Designing a minibinder for a Clostridiales ATPase domain protein

The target is a histidine kinase/HSP90-like ATPase domain-containing protein from a Clostridiales bacterium. Its binding site is mostly helical, with a hydrophobic center and a largely acidic rim.

The target sequence, possibly one domain of the full protein: MKNRSEIRMPAGAGNILPLRLFFSGMATRAGLDVDDIEDVKAAVSEACVLLMAGAGGGELRITVESGDGLWAECAVEGYEEETFDADAAGMSRIILEALADEADFFDRDGKTERLSFKFRTRV

The starting binder, with 76 residues and three helices: MSRNLSKDERVEYALDLLERIRNSPPLKDLFQRYQARLGDFAGSYPEMFDYLFDRVRRRRRRRRRERRRRRRRRRR

Predicted starting complex, target first:
Amino acid sequence: MKNRSEIRMPAGAGNILPLRLFFSGMATRAGLDVDDIEDVKAAVSEACVLLMAGAGGGELRITVESGDGLWAECAVEGYEEETFDADAAGMSRIILEALADEADFFDRDGKTERLSFKFRTRV
Amino acid sequence: MSRNLSKDERVEYALDLLERIRNSPPLKDLFQRYQARLGDFAGSYPEMFDYLFDRVRRRRRRRRRERRRRRRRRRR
């Protein structure tokens, strides 16, 4: 039973809370327990920090599939701010890799442009 | 960069980072700069730090329980 959704929104910190709410609902539909739902919300926040670490605008494109757990792909497109904080981005990557069951990162010019993560249901 | 680490090792690596942030002024500054990118969601660094630390610690506890269950099944 798969459910695929896509959302687009401006890349900005003001959209982190709406995204966490969206993912909380999708994680619930995927059958994740309350602890995993909280970890998904934390992962979403880390993904936002990581994707916006070098960007000062642009658009976030989020794809979520719920069925065999939760899978998400998050990408930033368009404008990038010249100010880049590689150390802050690296911190978010480390934390996201610890929270998610799987995480993959796709970099362009030393900046993460797209990432994916997965949370499996518990047995 | 962490592709070669196991899931358990990734959790321990994240916990080591967070523990070092607690005790290192230069790393606290880094964490505050990271928090600034979270906007309205970010609280003071103590609140966000405690939140993240708790999530990763709970993840470690669950993985340790799962490992113990797997070992017991194999030894049965």

All structures and binding effects described here come from computational prediction, not laboratory measurement. Each design mutates the reference, meaning the best binder so far, and is compared with it.

The first design is R10→A/V11→I/A14→D/Y34→R. In binder helix 1, R10 rests on target E97, V11 on target A98, and A14 grazes target I94 and A98. Y34, in helix 2, lies against target V49 and A88. With these mutations made, the reference is predicted to remain the better binder by far. No reliable pose emerges, but placing charges beside hydrophobic surface is a plausible cause, since burying a charge strips away its water.

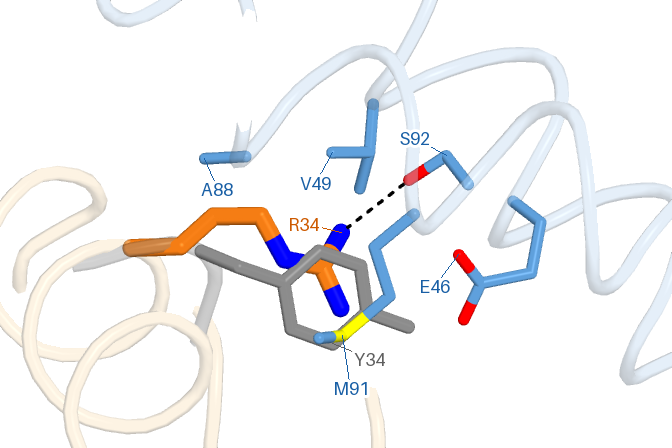
Y34→R beside target E46, V49, A88 and M91, with the old side chain gray, the new one orange and target residues blue. Here and below, any dashes link polar atoms that lie close in one sampled model; the description keeps to bonds found in a majority of the models.

Next comes E9→Q/P26→R/R59→K. Binder E9 and P26 have no lasting contacts, while R59, in helix 3, forms salt bridges with target D36, D39 and D101 and a hydrogen bond to the target L99 backbone. This variant is predicted to bind better and becomes the reference. K59 keeps these links except the one to D101, and also leans on target L99. Binder R26 pairs with target D87, and binder K7 picks up target D101. Spreading charge pairs around the acidic rim may explain the gain.

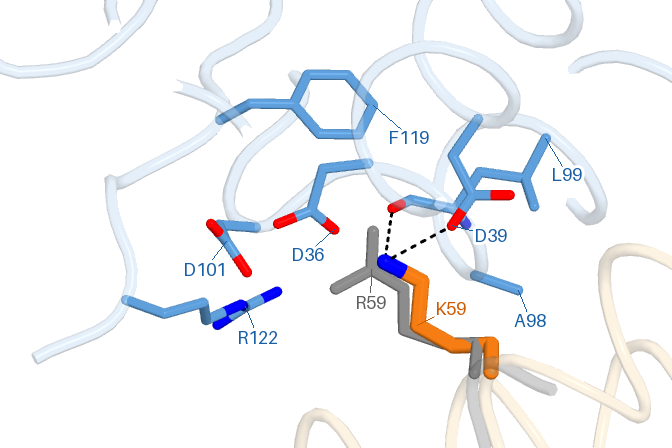
R59→K with target D36, D39, L99 and D101.

F31→I/F41→P/P46→E/R55→V alters F31, which meets target M91, loop residue F41, which lies on target R20, and P46, which has no regular partner. R55 bonds to target D39 and the target D35 backbone. Binding is expected to be much poorer. Without a dependable pose, the loss of aromatic packing and of R55's polar links is only a possible explanation.

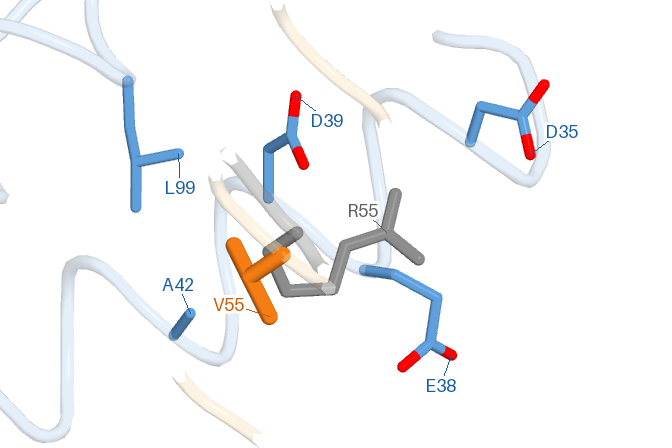
R55→V with target D35, D39 and L99.

In M1→S/F31→M/R37→I/R55→T, F31 and R55 start from those same contacts. Binder M1 brushes target R93, and R37, in helix 2, bonds to target E82 and the target A53 backbone. Prediction places this design above the reference, which it replaces. I37 settles against target V49, M52 and A53, T55 meets target L99, M31 stays on target M91, and S1 remains marginal. Binder Y34 takes over from Q35 in hydrogen bonding to target E46, and binder R3 pairs with target D104. Fuller hydrophobic coverage probably helps, though no single mutation can be credited.

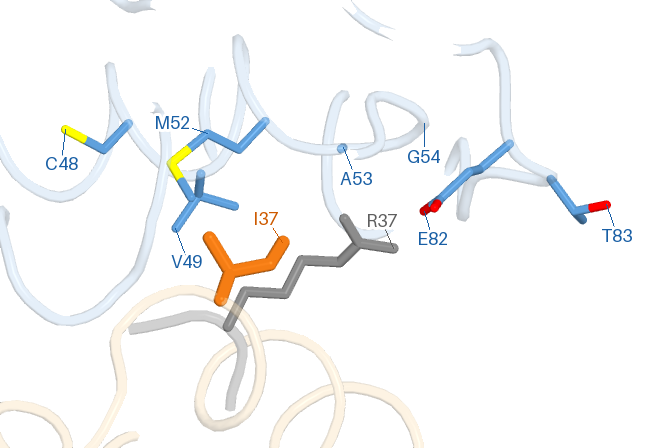
R37→I with target V49, M52, A53 and E82.

R10→W/R26→N/I37→L replaces R10, now hydrogen bonded to the target backbone at E97, A100 and D101, along with R26, the partner of target D87, and I37 on the target's V49 patch. The computed result suggests that this badly hurts binding. The pose is uncertain, but tryptophan could hardly reproduce arginine's fan of hydrogen bonds, and asparagine cannot form a salt bridge.

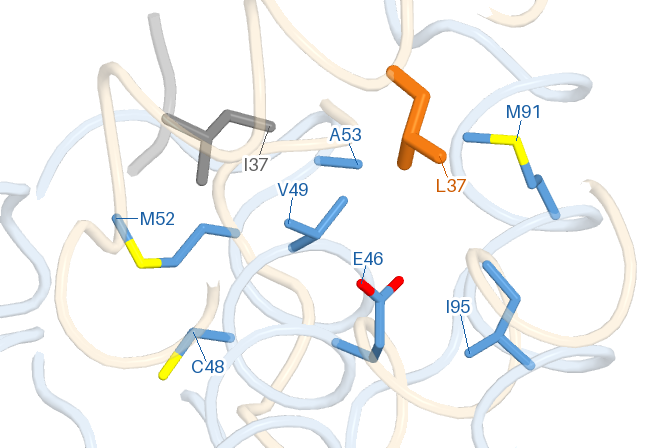
I37→L, laid onto the reference's pose, with target V49, M52 and A53.

The binder is next altered by R3→H/K7→N/M31→R, where R3 pairs with target D104, K7 with target D101, and M31 touches target M91. Its modelled grip is greatly loosened, and it cannot be placed reliably. Removing salt bridges while putting a charge against the hydrophobic center could account for this.

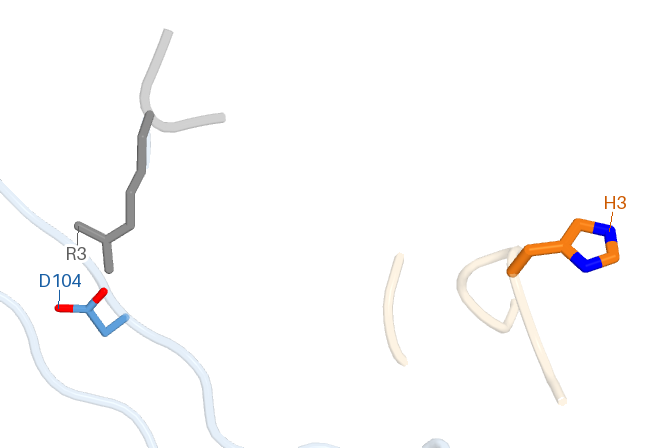
R3→H, laid onto the reference's pose, with target D104.

R26→Y/R33→K/I37→M falls within helix 2, where R26 and R33 pair with target D87 and D85, respectively, and I37 covers target V49, M52 and A53. The reference is predicted to stay the better binder. K33 preserves its salt bridge, but Y26 finds no stable partner, and M37 trades target M52 for F84. Binder R10 also loses its bonds to target A100 and D101, so several losses may add up.

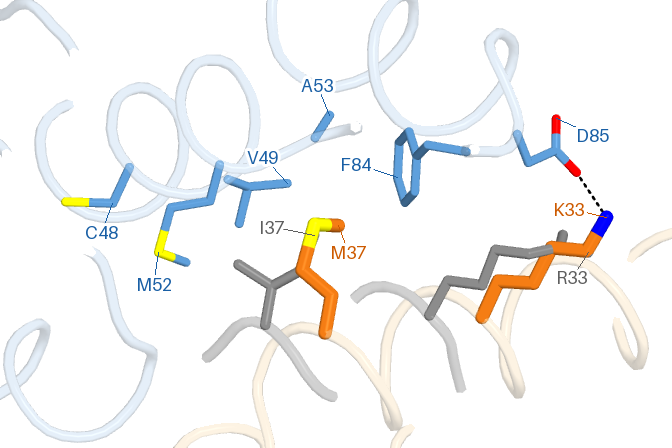
I37→M and R33→K with target V49, M52, F84 and D85.

S1→M/I37→L/K59→R revisits I37 on the same patch. Binder S1 skims target R93 and E97, and K59 engages target D39 and L99. The variant is computed to bind far worse. M1 has no steady contact and L37 misses target M52, while R59 adds salt bridges to target D36 and D101. Extra charge pairs thus guarantee nothing, and leucine's different branching may fit the patch less well.

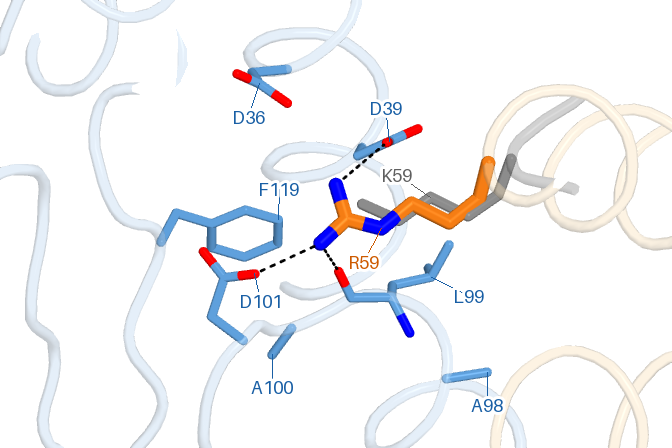
K59→R with target D36, D39, L99 and D101.

In K7→L/F49→L/R70→A, only K7, in helix 1, has a consistent contact: it pairs with target D101 but sits near the positive target R120. Binding is expected to be better, and these mutations are carried forward. L7 rests on target A98, while L49 and A70 stay off the interface. Exchanging mixed electrostatics for nonpolar packing is a reasonable explanation, although the other mutations could act indirectly.

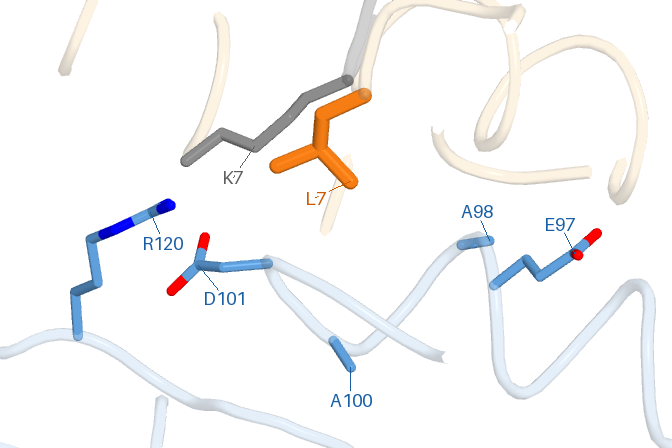
K7→L with target A98, D101 and R120.

S2→A/V11→I/A42→E changes S2, which grazes target E97, V11, which sits on target A98, and A42, a binder loop residue without a steady partner. The calculation puts it below the reference. The new residues make essentially the same contacts as the old, so contacts do not explain the drop.

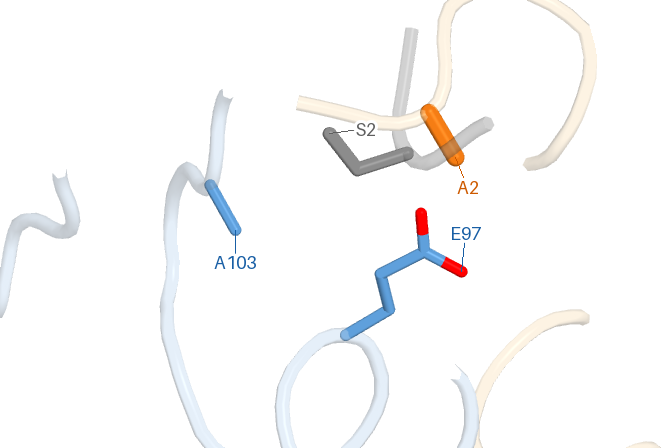
S2→A with target E97 and A103.

With S1→R/L17→M/R62→E, S1 starts without a regular contact, L17 in helix 1 covers target M91 and I94, and R62 in helix 3 lies on target D35 and pairs with target D39. In the prediction, this set seems to hurt binding. R1 stays free and M17 additionally reaches target I95, but E62 sits near target D36 and D39. Repulsion between these acids is the likeliest cost.

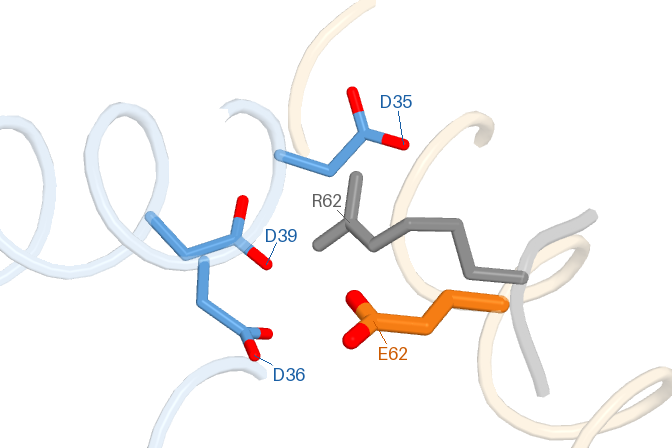
R62→E with target D35, D36 and D39.

Helix 3 is then altered by L52→F/R62→V/R73→Y. L52 touches target I95, R62 holds target D35 and D39, and R73 has no stable partner. The predicted grip becomes much looser. F52 keeps target I95 and reaches target E46, against which binder Y34 no longer packs. V62 only brushes target R122, and Y73 stays free. Crowding by the ring and the lost salt bridge may both contribute.

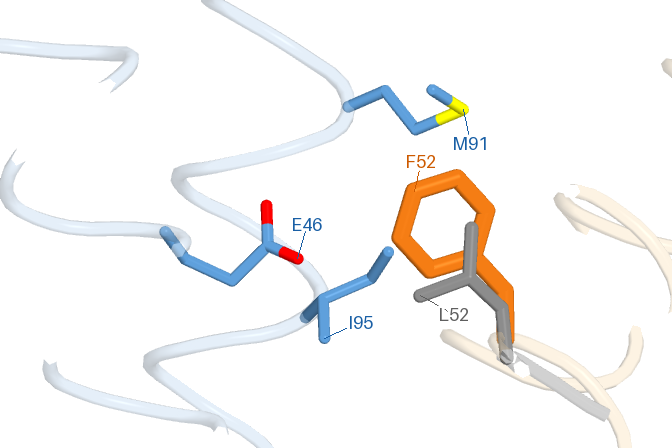
L52→F with target E46, M91 and I95.

L52→F/R58→Y/R62→H starts from the same L52 and R62 contacts and includes R58, which lightly touches target E38. The reference is again expected to be much the better binder. No trustworthy pose is available, but the result fits the idea that binder position 52 tolerates bulk poorly, that position 62 needs a positive charge, or both.

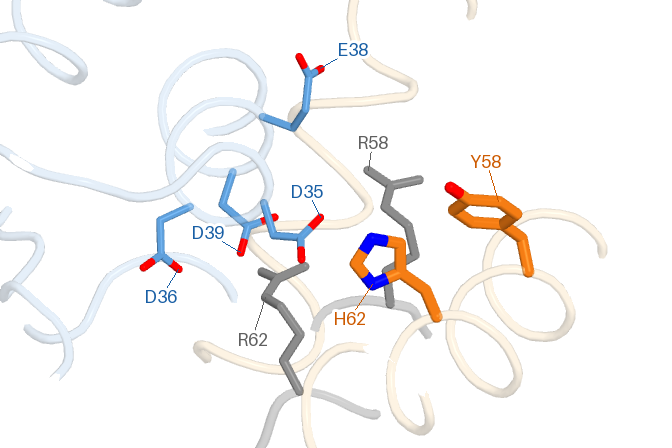
R62→H and R58→Y, laid onto the reference's pose, with target D35, D36, E38 and D39.

L7→K/P46→S/T55→F replaces L7 on target A98, T55 on target L99, and the unengaged P46. This variant is predicted to bind far worse, with no clear pose. Earlier references docked with lysine at position 7, so suspicion falls more on fitting a large ring into threonine's space.

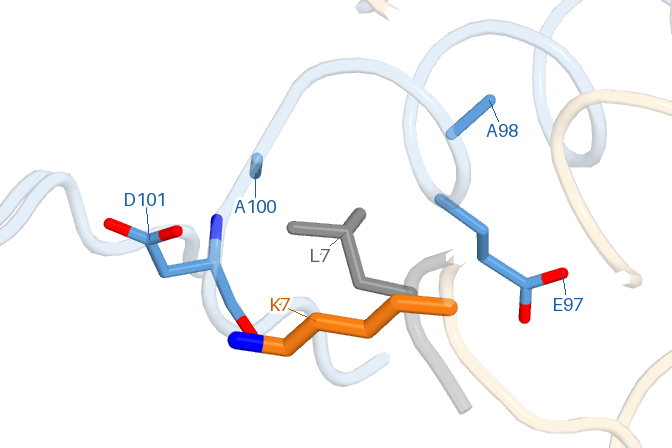
L7→K with target E97, A98 and D101.

S2→N/Y51→W/R65→F concerns glancing contacts: S2 with target E97, Y51 with target R20 and A42, and R65 with target D35. Modelled binding is poorer. W51 now lies against target A42, N2 remains marginal, and F65 loses contact. The cause is unclear, though less positive charge near the acidic rim may matter.

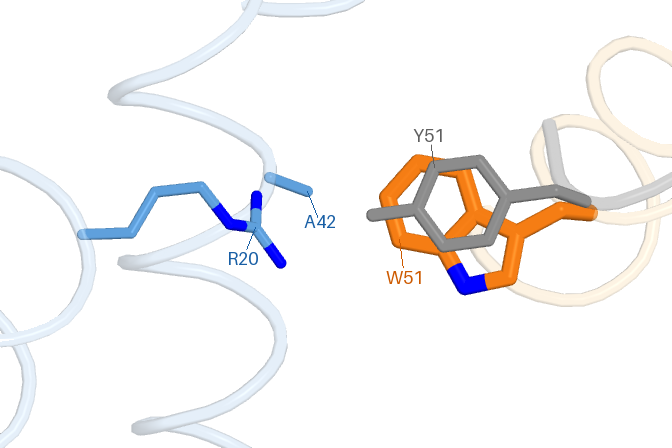
Y51→W with target R20 and A42.

In R3→E/R10→K/F41→W, R3 by now has no lasting partner, R10 bonds to the target backbone at E97, A100 and D101, and F41 covers target I16 and R20. Prediction ranks the design below the reference. E3 stays free and W41 keeps the same partners, but K10 merely rests on target E97, without the hydrogen bonds. Lysine preserves the charge, so arginine's broad, flat array of donors is probably what is missed.

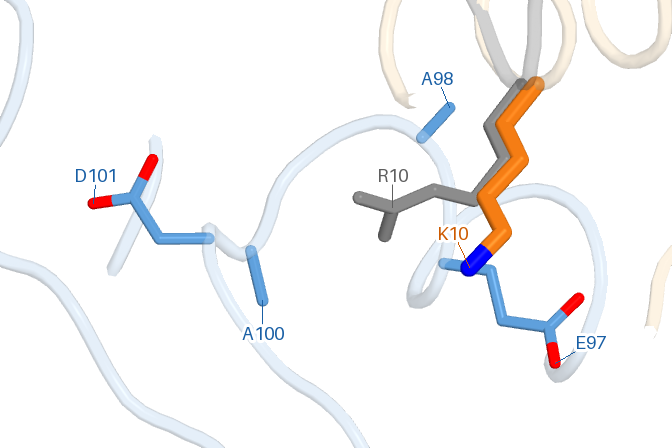
R10→K with target E97, A100 and D101.

L7→V/Y13→M/G39→W changes L7 and Y13, which hold helix 1 against target A98 and I94, and loop residue G39, which skims target A13. The combination appears to hurt predicted binding severely. V7 and M13 make only faint contact, W39 finds no partner, and binder R33 and I37 lose target D87 and A53, respectively. The smaller helix 1 side chains may leave the surface poorly covered.

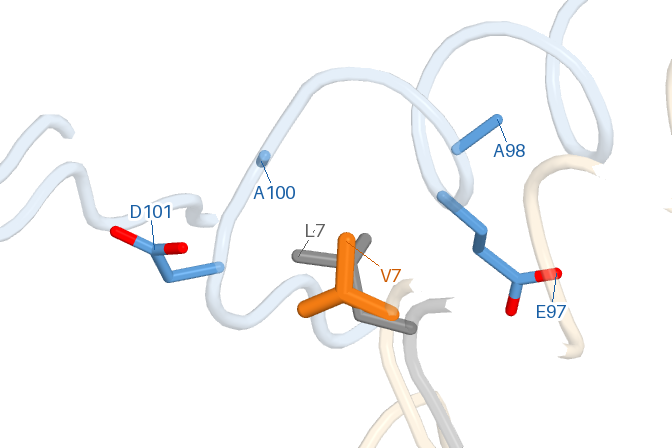
L7→V with target A98 and D101.

S1→Q/I37→Y/Y51→I/R58→L alters the free S1, I37 on target V49, M52 and A53, and the light contacts of Y51 with target R20 and A42 and of R58 with target E38. The computed grip weakens greatly. Y37 retains only target M52, Q1 and I51 are unengaged, and L58 grazes target D39. Binder R33 loses target D87, and binder F41 loses target I16, suggesting that tyrosine fits poorly and disturbs its neighbors.

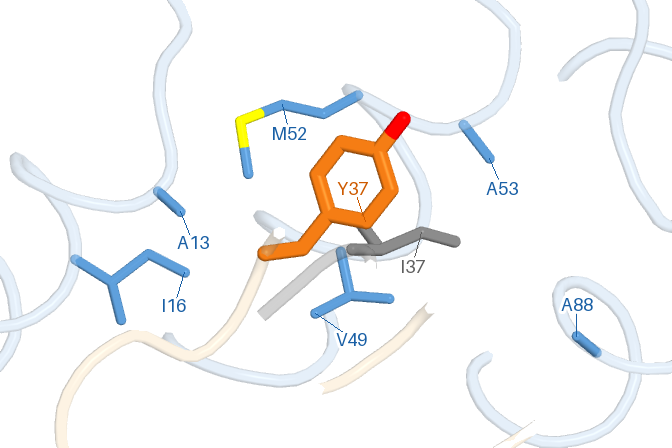
I37→Y with target V49, M52 and A53.

The best design overall is the reference established by K7→L/F49→L/R70→A. It carries M1→S/K7→L/E9→Q/P26→R/F31→M/R37→I/F49→L/R55→T/R59→K/R70→A, has a confidently modelled interface, and is predicted to bind far better than the starting binder.

Its sequence: SSRNLSLDQRVEYALDLLERIRNSPRLKDLMQRYQAILGDFAGSYPEMLDYLFDTVRRKRRRRRRERRRARRRRRR

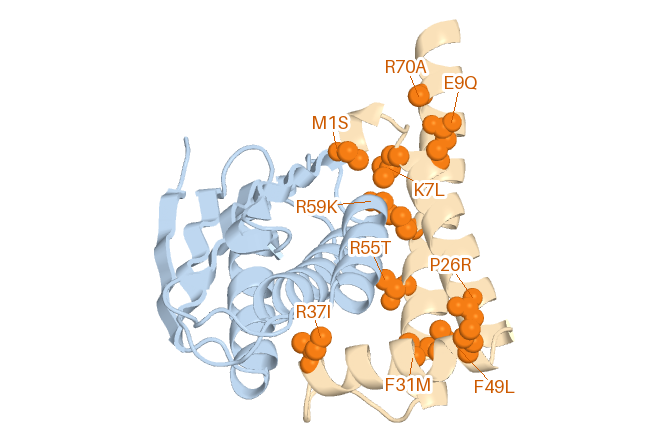
The final complex, with the target pale blue, the binder pale orange and side chains that differ from the start as orange spheres.

For this target, the predictions favor closely fitting nonpolar side chains across the center of the site. Binder L7 and V11 cover target A98, while binder Y13, L17, I21 and M31 cover target M91 and I94. Binder Y34, I37 and L38 surround target V49, with Y34 also hydrogen bonding to target E46, and binder F41 lies on target I16 and R20. Isoleucine is the only residue tried at position 37 seen to pack against target V49, M52 and A53 together. Side chains of modest size, binder L52 and T55, suit target I95 and L99.

At the rim, the predictions favor positive binder residues: R10 for the target backbone around E97 to D101, R33 for target D85 and D87, and K59 and R62 for target D39. They disfavor designs with charges at binder positions 14, 31 or 34, aromatic rings at 37, 52 or 55, smaller side chains at 7 and 13, or a neutral or acidic residue at 62. Because every design combines several mutations, each of these preferences remains an inference.